Biochemist: The target is a phage head-tail connector protein, or possibly one domain of it, and the binder is an 89-residue helical minibinder.

Target sequence: MDMIELFKASVPEENSEELIMQYLDTAQSIILAHRFPFGTDRTEVEPQYKGLQLRIAIDLYNKRGAEGEKAHSENGVSRTYESSWVSQQLLDEIVPKAEVL

Starting binder: SQRDRAVKEAKKLYKKYGKESDAVKKAYKAFEILVENLGSPEDLLRDAIAILESNLKYNEREGKKKDAKAIKKLIKDLKKVLKNVLKNQ

Co-folded model of the target and the binder:
Amino acid sequence: MDMIELFKASVPEENSEELIMQYLDTAQSIILAHRFPFGTDRTEVEPQYKGLQLRIAIDLYNKRGAEGEKAHSENGVSRTYESSWVSQQLLDEIVPKAEVL
Amino acid sequence: SQRDRAVKEAKKLYKKYGKESDAVKKAYKAFEILVENLGSPEDLLRDAIAILESNLKYNEREGKKKDAKAIKKLIKDLKKVLKNVLKNQ
């Protein structure tokens, strides 16, 4: 699924594919952290979570003023803070799973 | 099938409001991508609505009142299609 084109349709003002990928990657990290609370070697979400990745990336982008403040803080705090800016309804779509490493 | 009916109805709605708005015309391409990649009518409609809600905020911020109005109508009608899909499961 062409995630960059779908993101561009959602936020027509954004022309930087590099920045778009940063939001998509951040959304992916959030999903993987909630999906696999005990850790994972995965670098990509499962196919059934690609739509949620898009919706979380859009949500993060539309709150980007507040995200800029998070990015100024600490790395560990920034990761937790990014998660807390995502709508709880989106996070609730993630079903935790144990993965054998 | 339920999916084929939902997709057909949604395409009619995009076409209807695309006559009023270039923003809706452009958004139709994103809907085609969703249709090609998502098998579930619920998932494709949820993603379509999320894209449009974000696009609406952009058009409202830019003062593009005609585009914003058309997008609002499209979102409202797509939510009805989604409700019907969920009701018939």
């Amino acid at each position: 699924m062409d995630m960059i084109e779908l993101f561009k349709a959602s936020v027509p003002e954004e022309n930087s594919e590099e920045l778009i990928m940063q939001y998509l990657d951040t959304a992916q990290s959030i999903i993987l952290a909630h999906r696999f609370p005990f850790g994972t070697d995965r670098t990509e979400v499962e196919p059934q979570y690609k739509g949620l990745q898009l919706r979380i990336a859009i949500d993060l982008y539309n709150k980007r003023g507040a995200e800029g403040e998070k990015a100024h803080s600490e790395n560990g705090v920034s990761r937790t803070y990014e998660s807390s800016w995502v709508s709880q309804q989106l996070l609730d779509e993630i079903v935790p799973k144990a993965e054998v490493l | 099938s339920q999916r084929d009916r939902a997709v057909k109805e949604a395409k009619k709605l995009y076409k209807k409001y695309g006559k009023e708005s270039d923003a809706v015309k452009k958004a139709y391409k994103a809907f085609e991508i969703l249709v090609e990649n998502l098998g579930s009518p619920e998932d494709l409609l949820r993603d379509a609505i999320a894209i449009l809600e974000s696009n609406l905020k952009y058009n409202e911020r830019e003062g593009k009142k005609k585009d914003a109005k058309a997008i609002k109508k499209l979102i409202k009608d797509l939510k009805k299609v989604l409700k019907n899909v969920l009701k018939n499961q």

Where is the site?

Structural biologist: It spans the target's first helix and flanking loops, from Met1 to Glu13, and a helical stretch including Gly51, Leu54, Arg55 and Asn62. The binder meets it mainly with its second and third helices. All structures and outcomes here are computed predictions, untested by experiment.

Biochemist: Each trial starts from the best design so far, the parent sequence. Trial 1 pairs Leu34→Ile with Ser54→Phe. What do the original residues do?

Structural biologist: Leu34, in helix 2, rests against target Leu6. Ser54, in helix 3, hydrogen-bonds to the target's Ser10 backbone and Asn62. Predicted affinity decreases sharply, and the binder cannot be placed reliably. Phenylalanine is bulky and lacks serine's hydroxyl, a plausible cause, but either edit could be responsible.

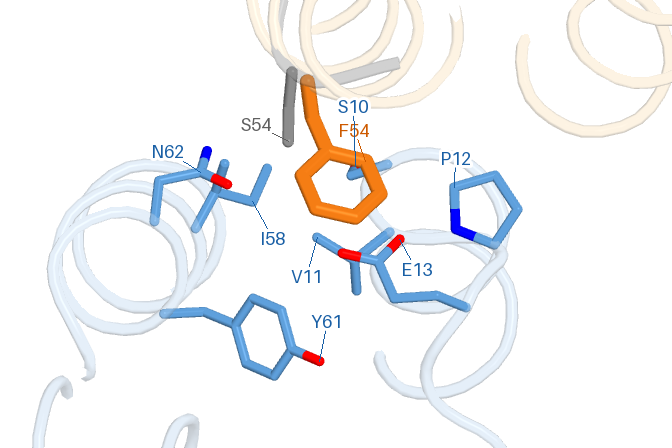
Ser54→Phe overlaid on the parent's pose near target Ser10 and Asn62, with the old side chain gray, the new one orange and target residues blue. The close-ups each come from a single predicted structure, whose polar contacts are dashed; the text counts only contacts that most of the models share.

Biochemist: What about Ala30→Ser in trial 2?

Structural biologist: Ala30, in helix 2, just grazes target Leu6 and Ala9. The edit is expected to hurt badly, leaving the binding position uncertain. A hydroxyl may be unwelcome among these nonpolar groups, though such light contacts hardly explain so large an effect.

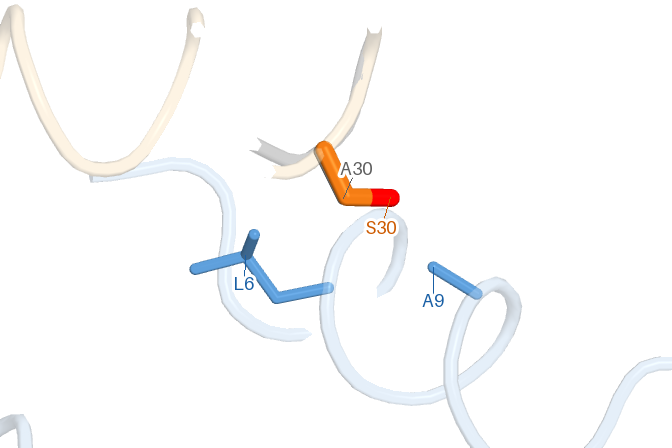
Ala30→Ser with target Leu6 and Ala9.

Biochemist: Trial 3 combines Leu38→Ile and Tyr58→Arg.

Structural biologist: Leu38, in the loop after helix 2, touches target Met1, while Tyr58, in helix 3, lies against target Pro12 and Glu13. The pair is predicted to weaken binding greatly, with no dependable pose. Aromatic rings stack well on proline, so losing tyrosine may matter, but the edits are not separated.

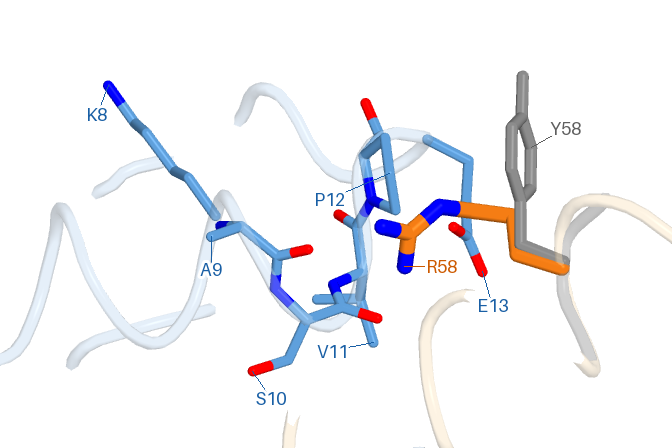
Tyr58→Arg overlaid on the parent's pose near target Pro12 and Glu13.

Biochemist: And Gln2→Glu with Ala27→Leu, in trial 4?

Structural biologist: Neither Gln2, in helix 1, nor Ala27, in helix 2, consistently touches the target. Predicted affinity increases, and both edits enter the parent sequence. Leu27 reaches target Ala9, binder Ile33 gains contact with target Glu5, and Glu2 stays clear of the interface. Added nonpolar contact is a likely reason, although neither edit is tested alone.

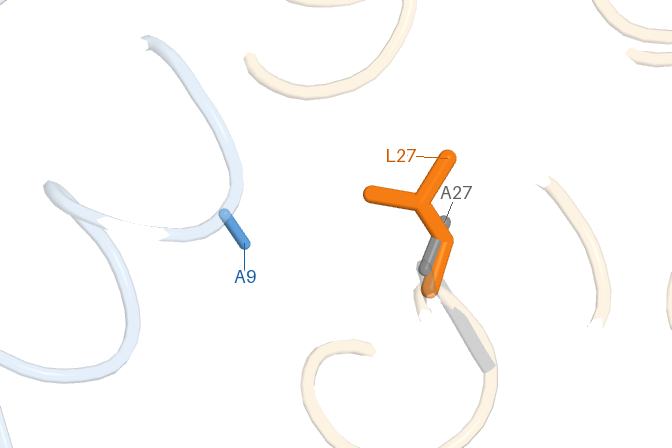
Ala27→Leu with target Ala9.

Biochemist: Trial 5 lengthens a side chain, Asn55→Gln.

Structural biologist: Asn55, in helix 3, hydrogen-bonds to the backbone of target Ala9, and its own backbone bonds to that of target Ser10. The edit is expected to hurt considerably. Glutamine keeps the Ala9 bond and touches target Pro12, but the backbone-to-backbone bond disappears, as does binder Ile51's contact with target Leu6. The extra methylene probably disturbs a close fit.

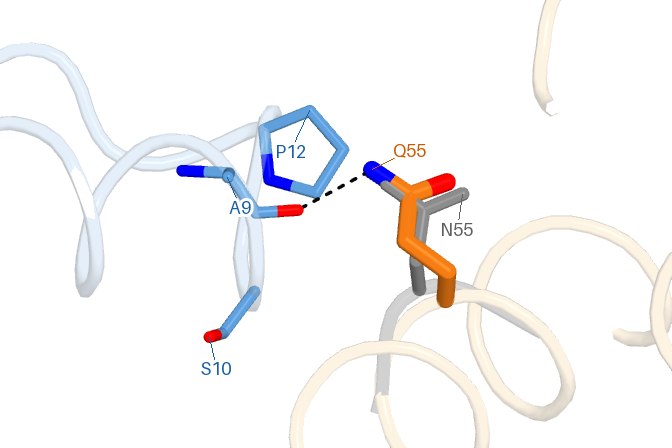
Asn55→Gln with target Ala9, Ser10 and Pro12.

Biochemist: How do Ile51→His and Ser54→Tyr fare in trial 6?

Structural biologist: Ile51, in helix 3, nestles among target Leu6, Ala9, Ser10 and Leu54, and Ser54 bonds to target Ser10 and Asn62. Predicted affinity decreases steeply, and no trustworthy complex emerges. A polar ring in a largely hydrophobic patch could be responsible, as could a large ring replacing serine.

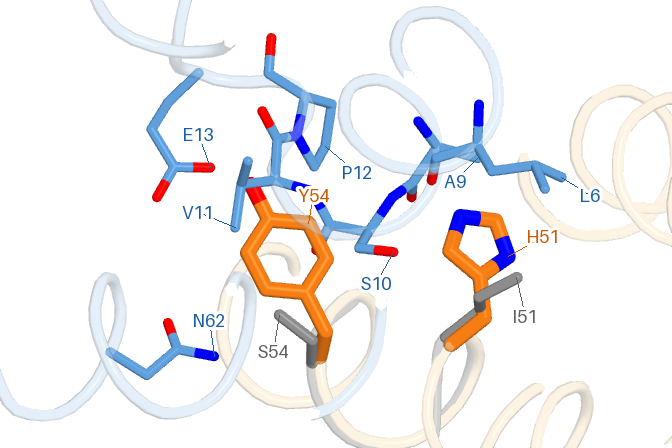
Ile51→His and Ser54→Tyr overlaid on the parent's pose near target Leu6, Ala9, Ser10 and Asn62.

Biochemist: Trial 7 is Lys57→Met.

Structural biologist: Lys57, in helix 3, has no lasting contact with the target. This edit is predicted to strengthen binding and joins the parent sequence. Methionine settles against target Asn62. Both side chains are long and flexible, but an uncharged one is presumably easier to take out of water and lay against a surface.

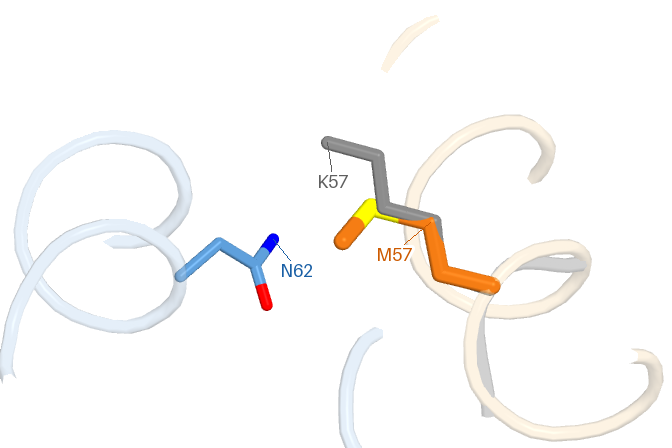
Lys57→Met with target Asn62.

Biochemist: Trial 8 changes that position again, Met57→Asn.

Structural biologist: Met57 supplies that contact with target Asn62. Predicted affinity decreases, so methionine stays. Asparagine makes no persistent contact, and binder Asp47 stops nestling against target Arg55. Taken with lysine, this suggests the position needs both reach and nonpolar character.

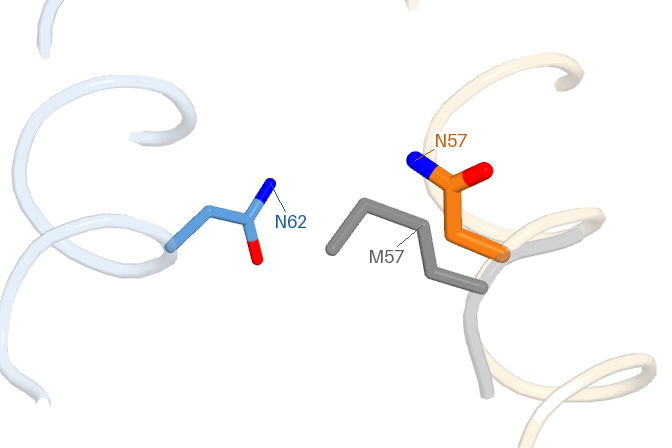
Met57→Asn with target Asn62.

Biochemist: What happens with Leu27→Arg in trial 9?

Structural biologist: Leu27 leans on target Ala9. Replacing it is expected to hurt severely, and the binder's placement becomes unreliable. An alanine methyl offers a charged group nothing to pair with, which may explain why alanine and leucine are both tolerated here while arginine is not.

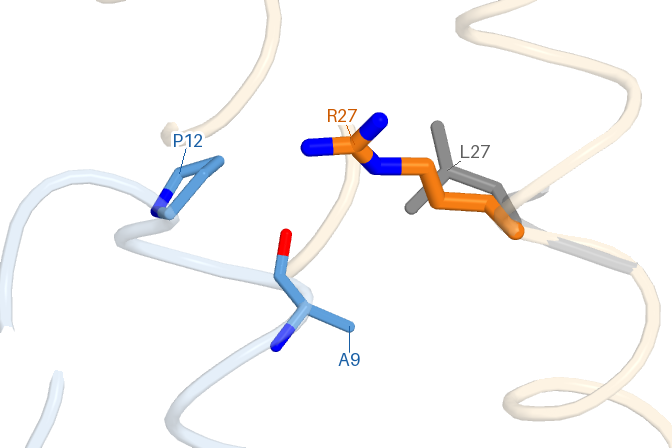
Leu27→Arg overlaid on the parent's pose near target Ala9 and Pro12.

Biochemist: And Asn37→Ala in trial 10?

Structural biologist: In the parent sequence, Asn37 of helix 2 touches target Met1 and hydrogen-bonds to its backbone. The edit is predicted to weaken binding substantially, without a credible pose. Alanine's side chain cannot make that bond, so this edge of the interface may lose an anchor.

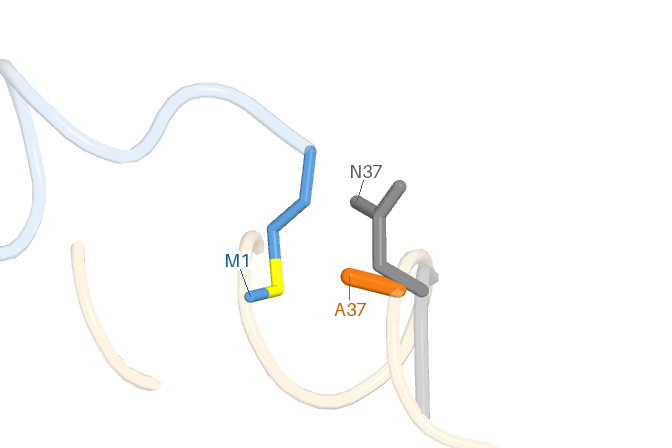
Asn37→Ala overlaid on the parent's pose near target Met1.

Biochemist: Trial 11 tries Asn55→Glu.

Structural biologist: Asn55 holds the target backbone at Ala9 and Ser10. Predicted affinity decreases greatly, and the complex is poorly defined. Glutamate has glutamine's extra length and also lacks the amide NH₂, so it probably cannot donate a hydrogen bond to the target's backbone carbonyl.

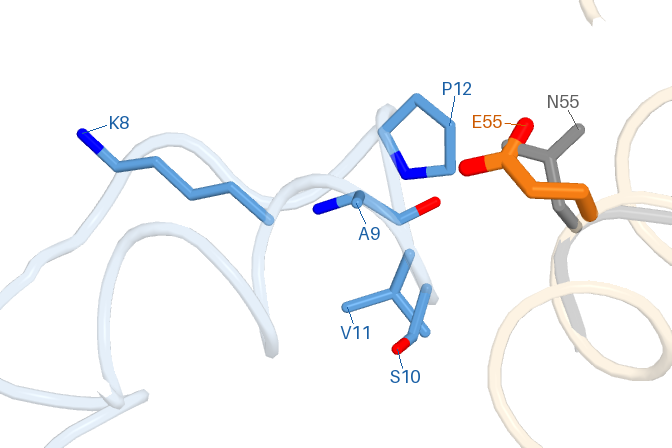
Asn55→Glu overlaid on the parent's pose near target Ala9 and Ser10.

Biochemist: What does Ala50→Trp do in trial 12?

Structural biologist: Ala50, in helix 3, sits against target Arg55. Predicted affinity is essentially unchanged, so alanine stays. Tryptophan hydrogen-bonds to that arginine's backbone and spreads across target Arg55, Ile58, Asp59 and Leu90. Binder Tyr58 gains contact with target Val11 and a hydrogen bond to target Asn62, while binder Arg61 loses its salt bridge to target Glu13. There is evidently room for bulk, but the contacts don't explain the lack of benefit.

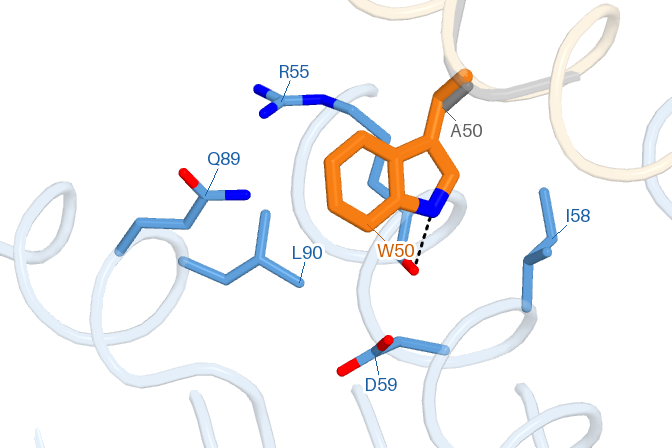
Ala50→Trp with target Arg55, Ile58, Asp59 and Leu90.

Biochemist: Trial 13 is Asn55→Asp.

Structural biologist: The starting point is again Asn55's bonding to the target's Ala9 and Ser10 backbone. This edit is expected to hurt heavily, and no pose can be trusted. Aspartate matches asparagine's size but puts a negative charge in place of its donor group. The three substitutions together suggest that both length and a neutral amide matter.

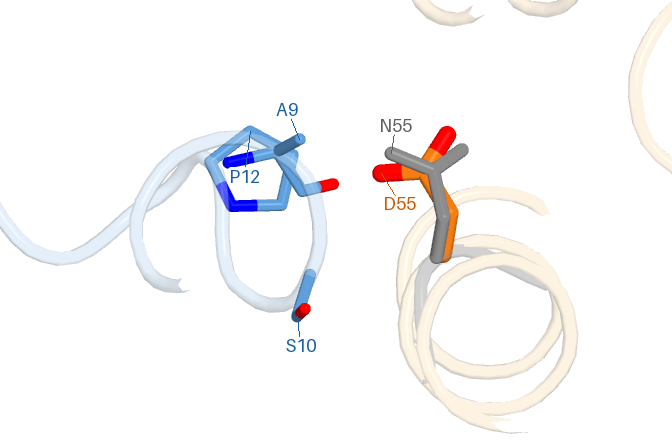
Asn55→Asp overlaid on the parent's pose near target Ala9, Ser10 and Pro12.

Biochemist: How about Leu38→Thr in trial 14?

Structural biologist: Leu38 now touches target Met1 and Gly51. The edit is expected to make little difference and is not kept. Threonine has no regular target contact, and binder Asp47 again rests less closely on target Arg55. Leucine's contacts seem dispensable, which casts more suspicion on Tyr58→Arg in trial 3, though isoleucine may behave differently from threonine.

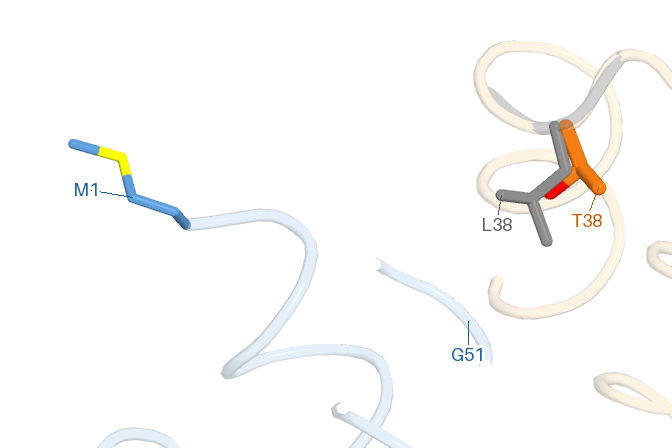
Leu38→Thr with target Met1 and Gly51.

Biochemist: Trial 15 joins Ala30→Val with Ser54→Asn.

Structural biologist: Ala30 brushes target Leu6 and Ala9, and Ser54 links target Ser10 and Asn62. Together the edits are predicted to weaken binding markedly, leaving the pose unresolved. Both add volume where space may be tight, but the blame cannot be divided.

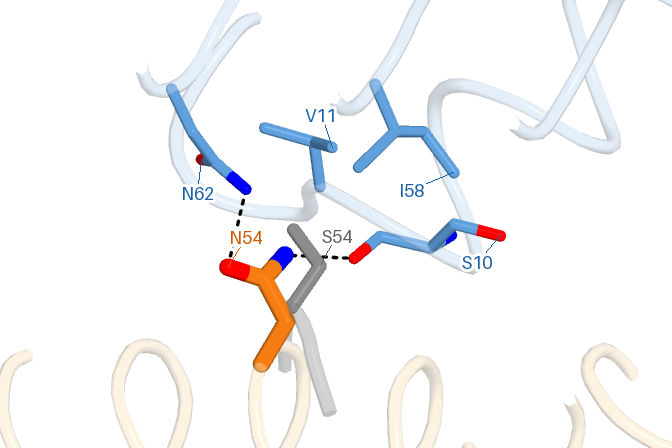
Ser54→Asn with target Ser10, Val11, Ile58 and Asn62.

Biochemist: What of Ile33→Val and Ile51→Leu in trial 16?

Structural biologist: Ile33, in helix 2, contacts target Glu5 and Leu6, while Ile51 fills the patch between target Leu6 and Leu54. Predicted affinity decreases dramatically, with no reliable placement. Valine removes a carbon and leucine moves a branch. Both remain hydrophobic, so shape probably matters at one or both positions.

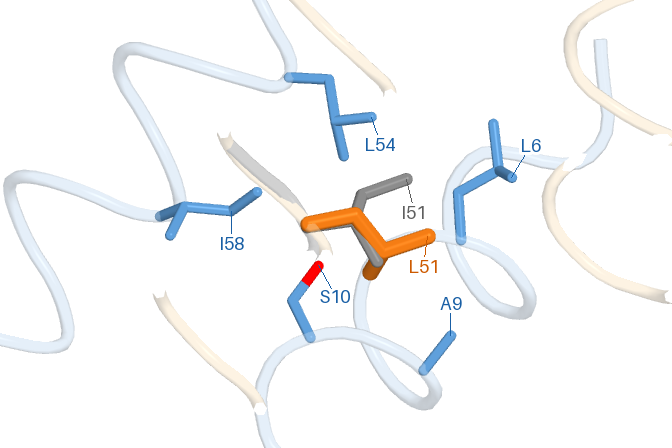
Ile51→Leu overlaid on the parent's pose near target Leu6, Ala9, Ser10 and Leu54.

Biochemist: Trial 17 puts Leu38→Thr together with Ile51→Tyr.

Structural biologist: Leu38 meets target Met1 and Gly51, and Ile51 meets target Leu6, Ala9, Ser10 and Leu54. The combination is expected to hurt a great deal. Threonine again falls out of contact. Tyrosine keeps target Leu6 and Leu54 and reaches target Ile58, but loses target Ala9 and Ser10. Since Leu38→Thr alone is about neutral, tyrosine is the likely cause, its ring perhaps too large to sit as isoleucine does.

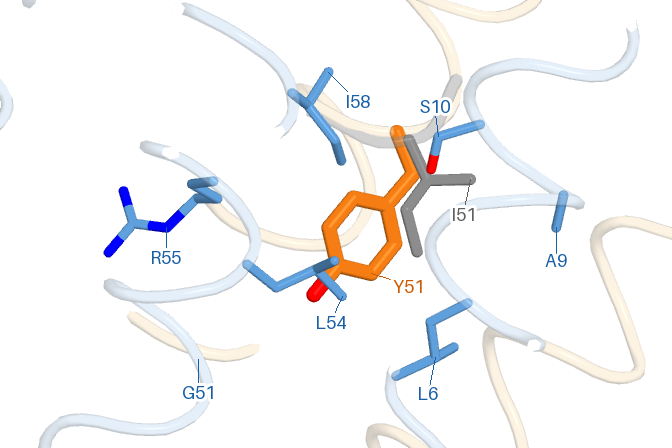
Ile51→Tyr with target Leu6, Ala9, Ser10, Leu54 and Ile58.

Biochemist: And Asp47→Thr in trial 18?

Structural biologist: Asp47, in helix 3, touches target Gly51 and Arg55 and forms a salt bridge with that arginine. The edit is expected to help and is carried into the parent sequence. Threonine hydrogen-bonds to target Arg55 and lies against it. In this design binder Asp43 forms a salt bridge with the arginine, although binder Arg46 brings a like charge nearby. Threonine may keep a polar link while costing less to bury than aspartate.

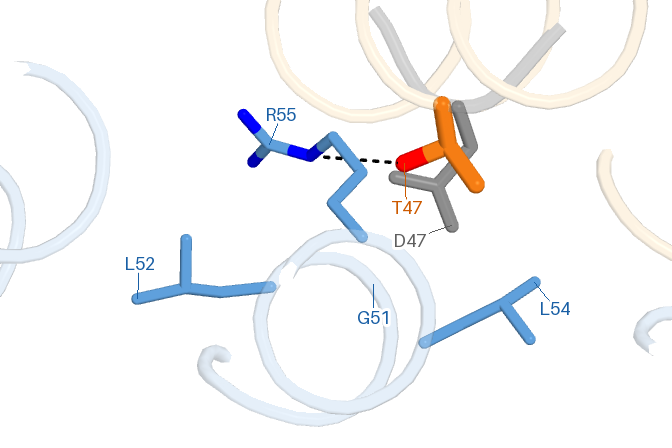
Asp47→Thr with target Gly51, Leu54 and Arg55.

Biochemist: Trial 19 is Arg61→Lys.

Structural biologist: Arg61, in helix 3, forms a salt bridge with target Glu13. Predicted affinity holds roughly level, and arginine stays. Lysine makes no stable contact, so the bridge probably contributes little, as is common for ion pairs exposed to water.

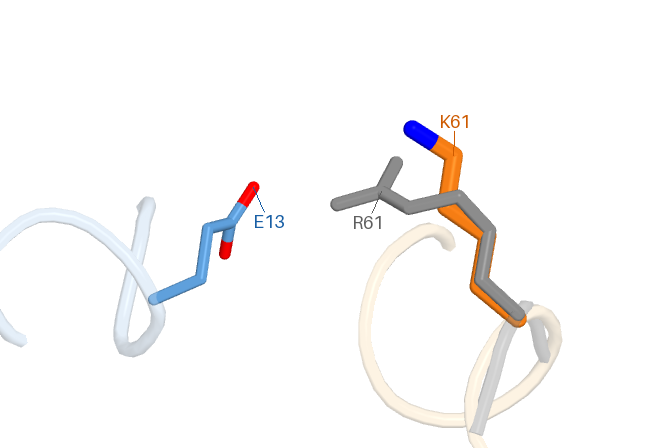
Arg61→Lys with target Glu13.

Biochemist: Which design comes out best overall?

Structural biologist: The one from trial 18, carrying Gln2→Glu, Ala27→Leu, Lys57→Met and Asp47→Thr. It is predicted to bind far more strongly than the starting design, and its interface is modelled with confidence.

Final binder: SERDRAVKEAKKLYKKYGKESDAVKKLYKAFEILVENLGSPEDLLRTAIAILESNLMYNEREGKKKDAKAIKKLIKDLKKVLKNVLKNQ

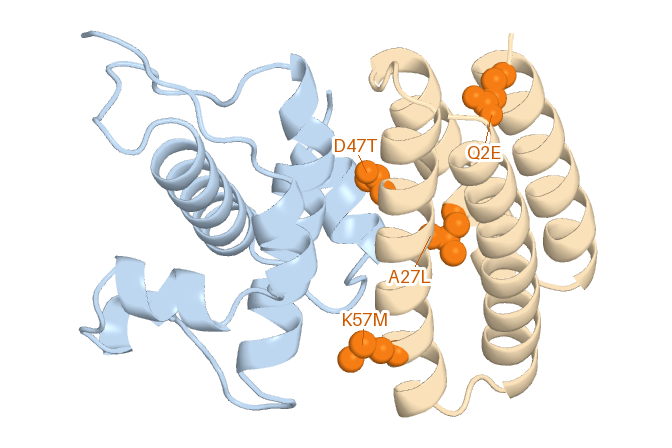
The final complex, with the target pale blue, the binder pale orange and side chains that differ from the start as orange spheres.

Biochemist: So what does this target want from a binder?

Structural biologist: The predictions favor closely fitted nonpolar side chains around target Leu6, Ala9 and Leu54: binder Ile51 at the center, with Leu27, Ala30, Ile33 and Leu34 alongside. They favor short, neutral hydrogen-bonding groups against the target backbone, namely Asn55 at target Ala9, Asn37 at target Met1 and Ser54 at target Ser10. At the edges, they favor methionine at binder position 57 beside target Asn62, threonine at 47 beside target Arg55, and keeping Tyr58 over target Pro12. The evidence for Ile33, Leu34, Ser54 and Tyr58 comes only from paired edits.

They argue against arginine at binder position 27, a hydroxyl at 30, rings at 51, and extra length or negative charge at 55. Positions 38, 50 and 61 look more forgiving, and adding contacts or keeping a salt bridge does not by itself raise predicted affinity.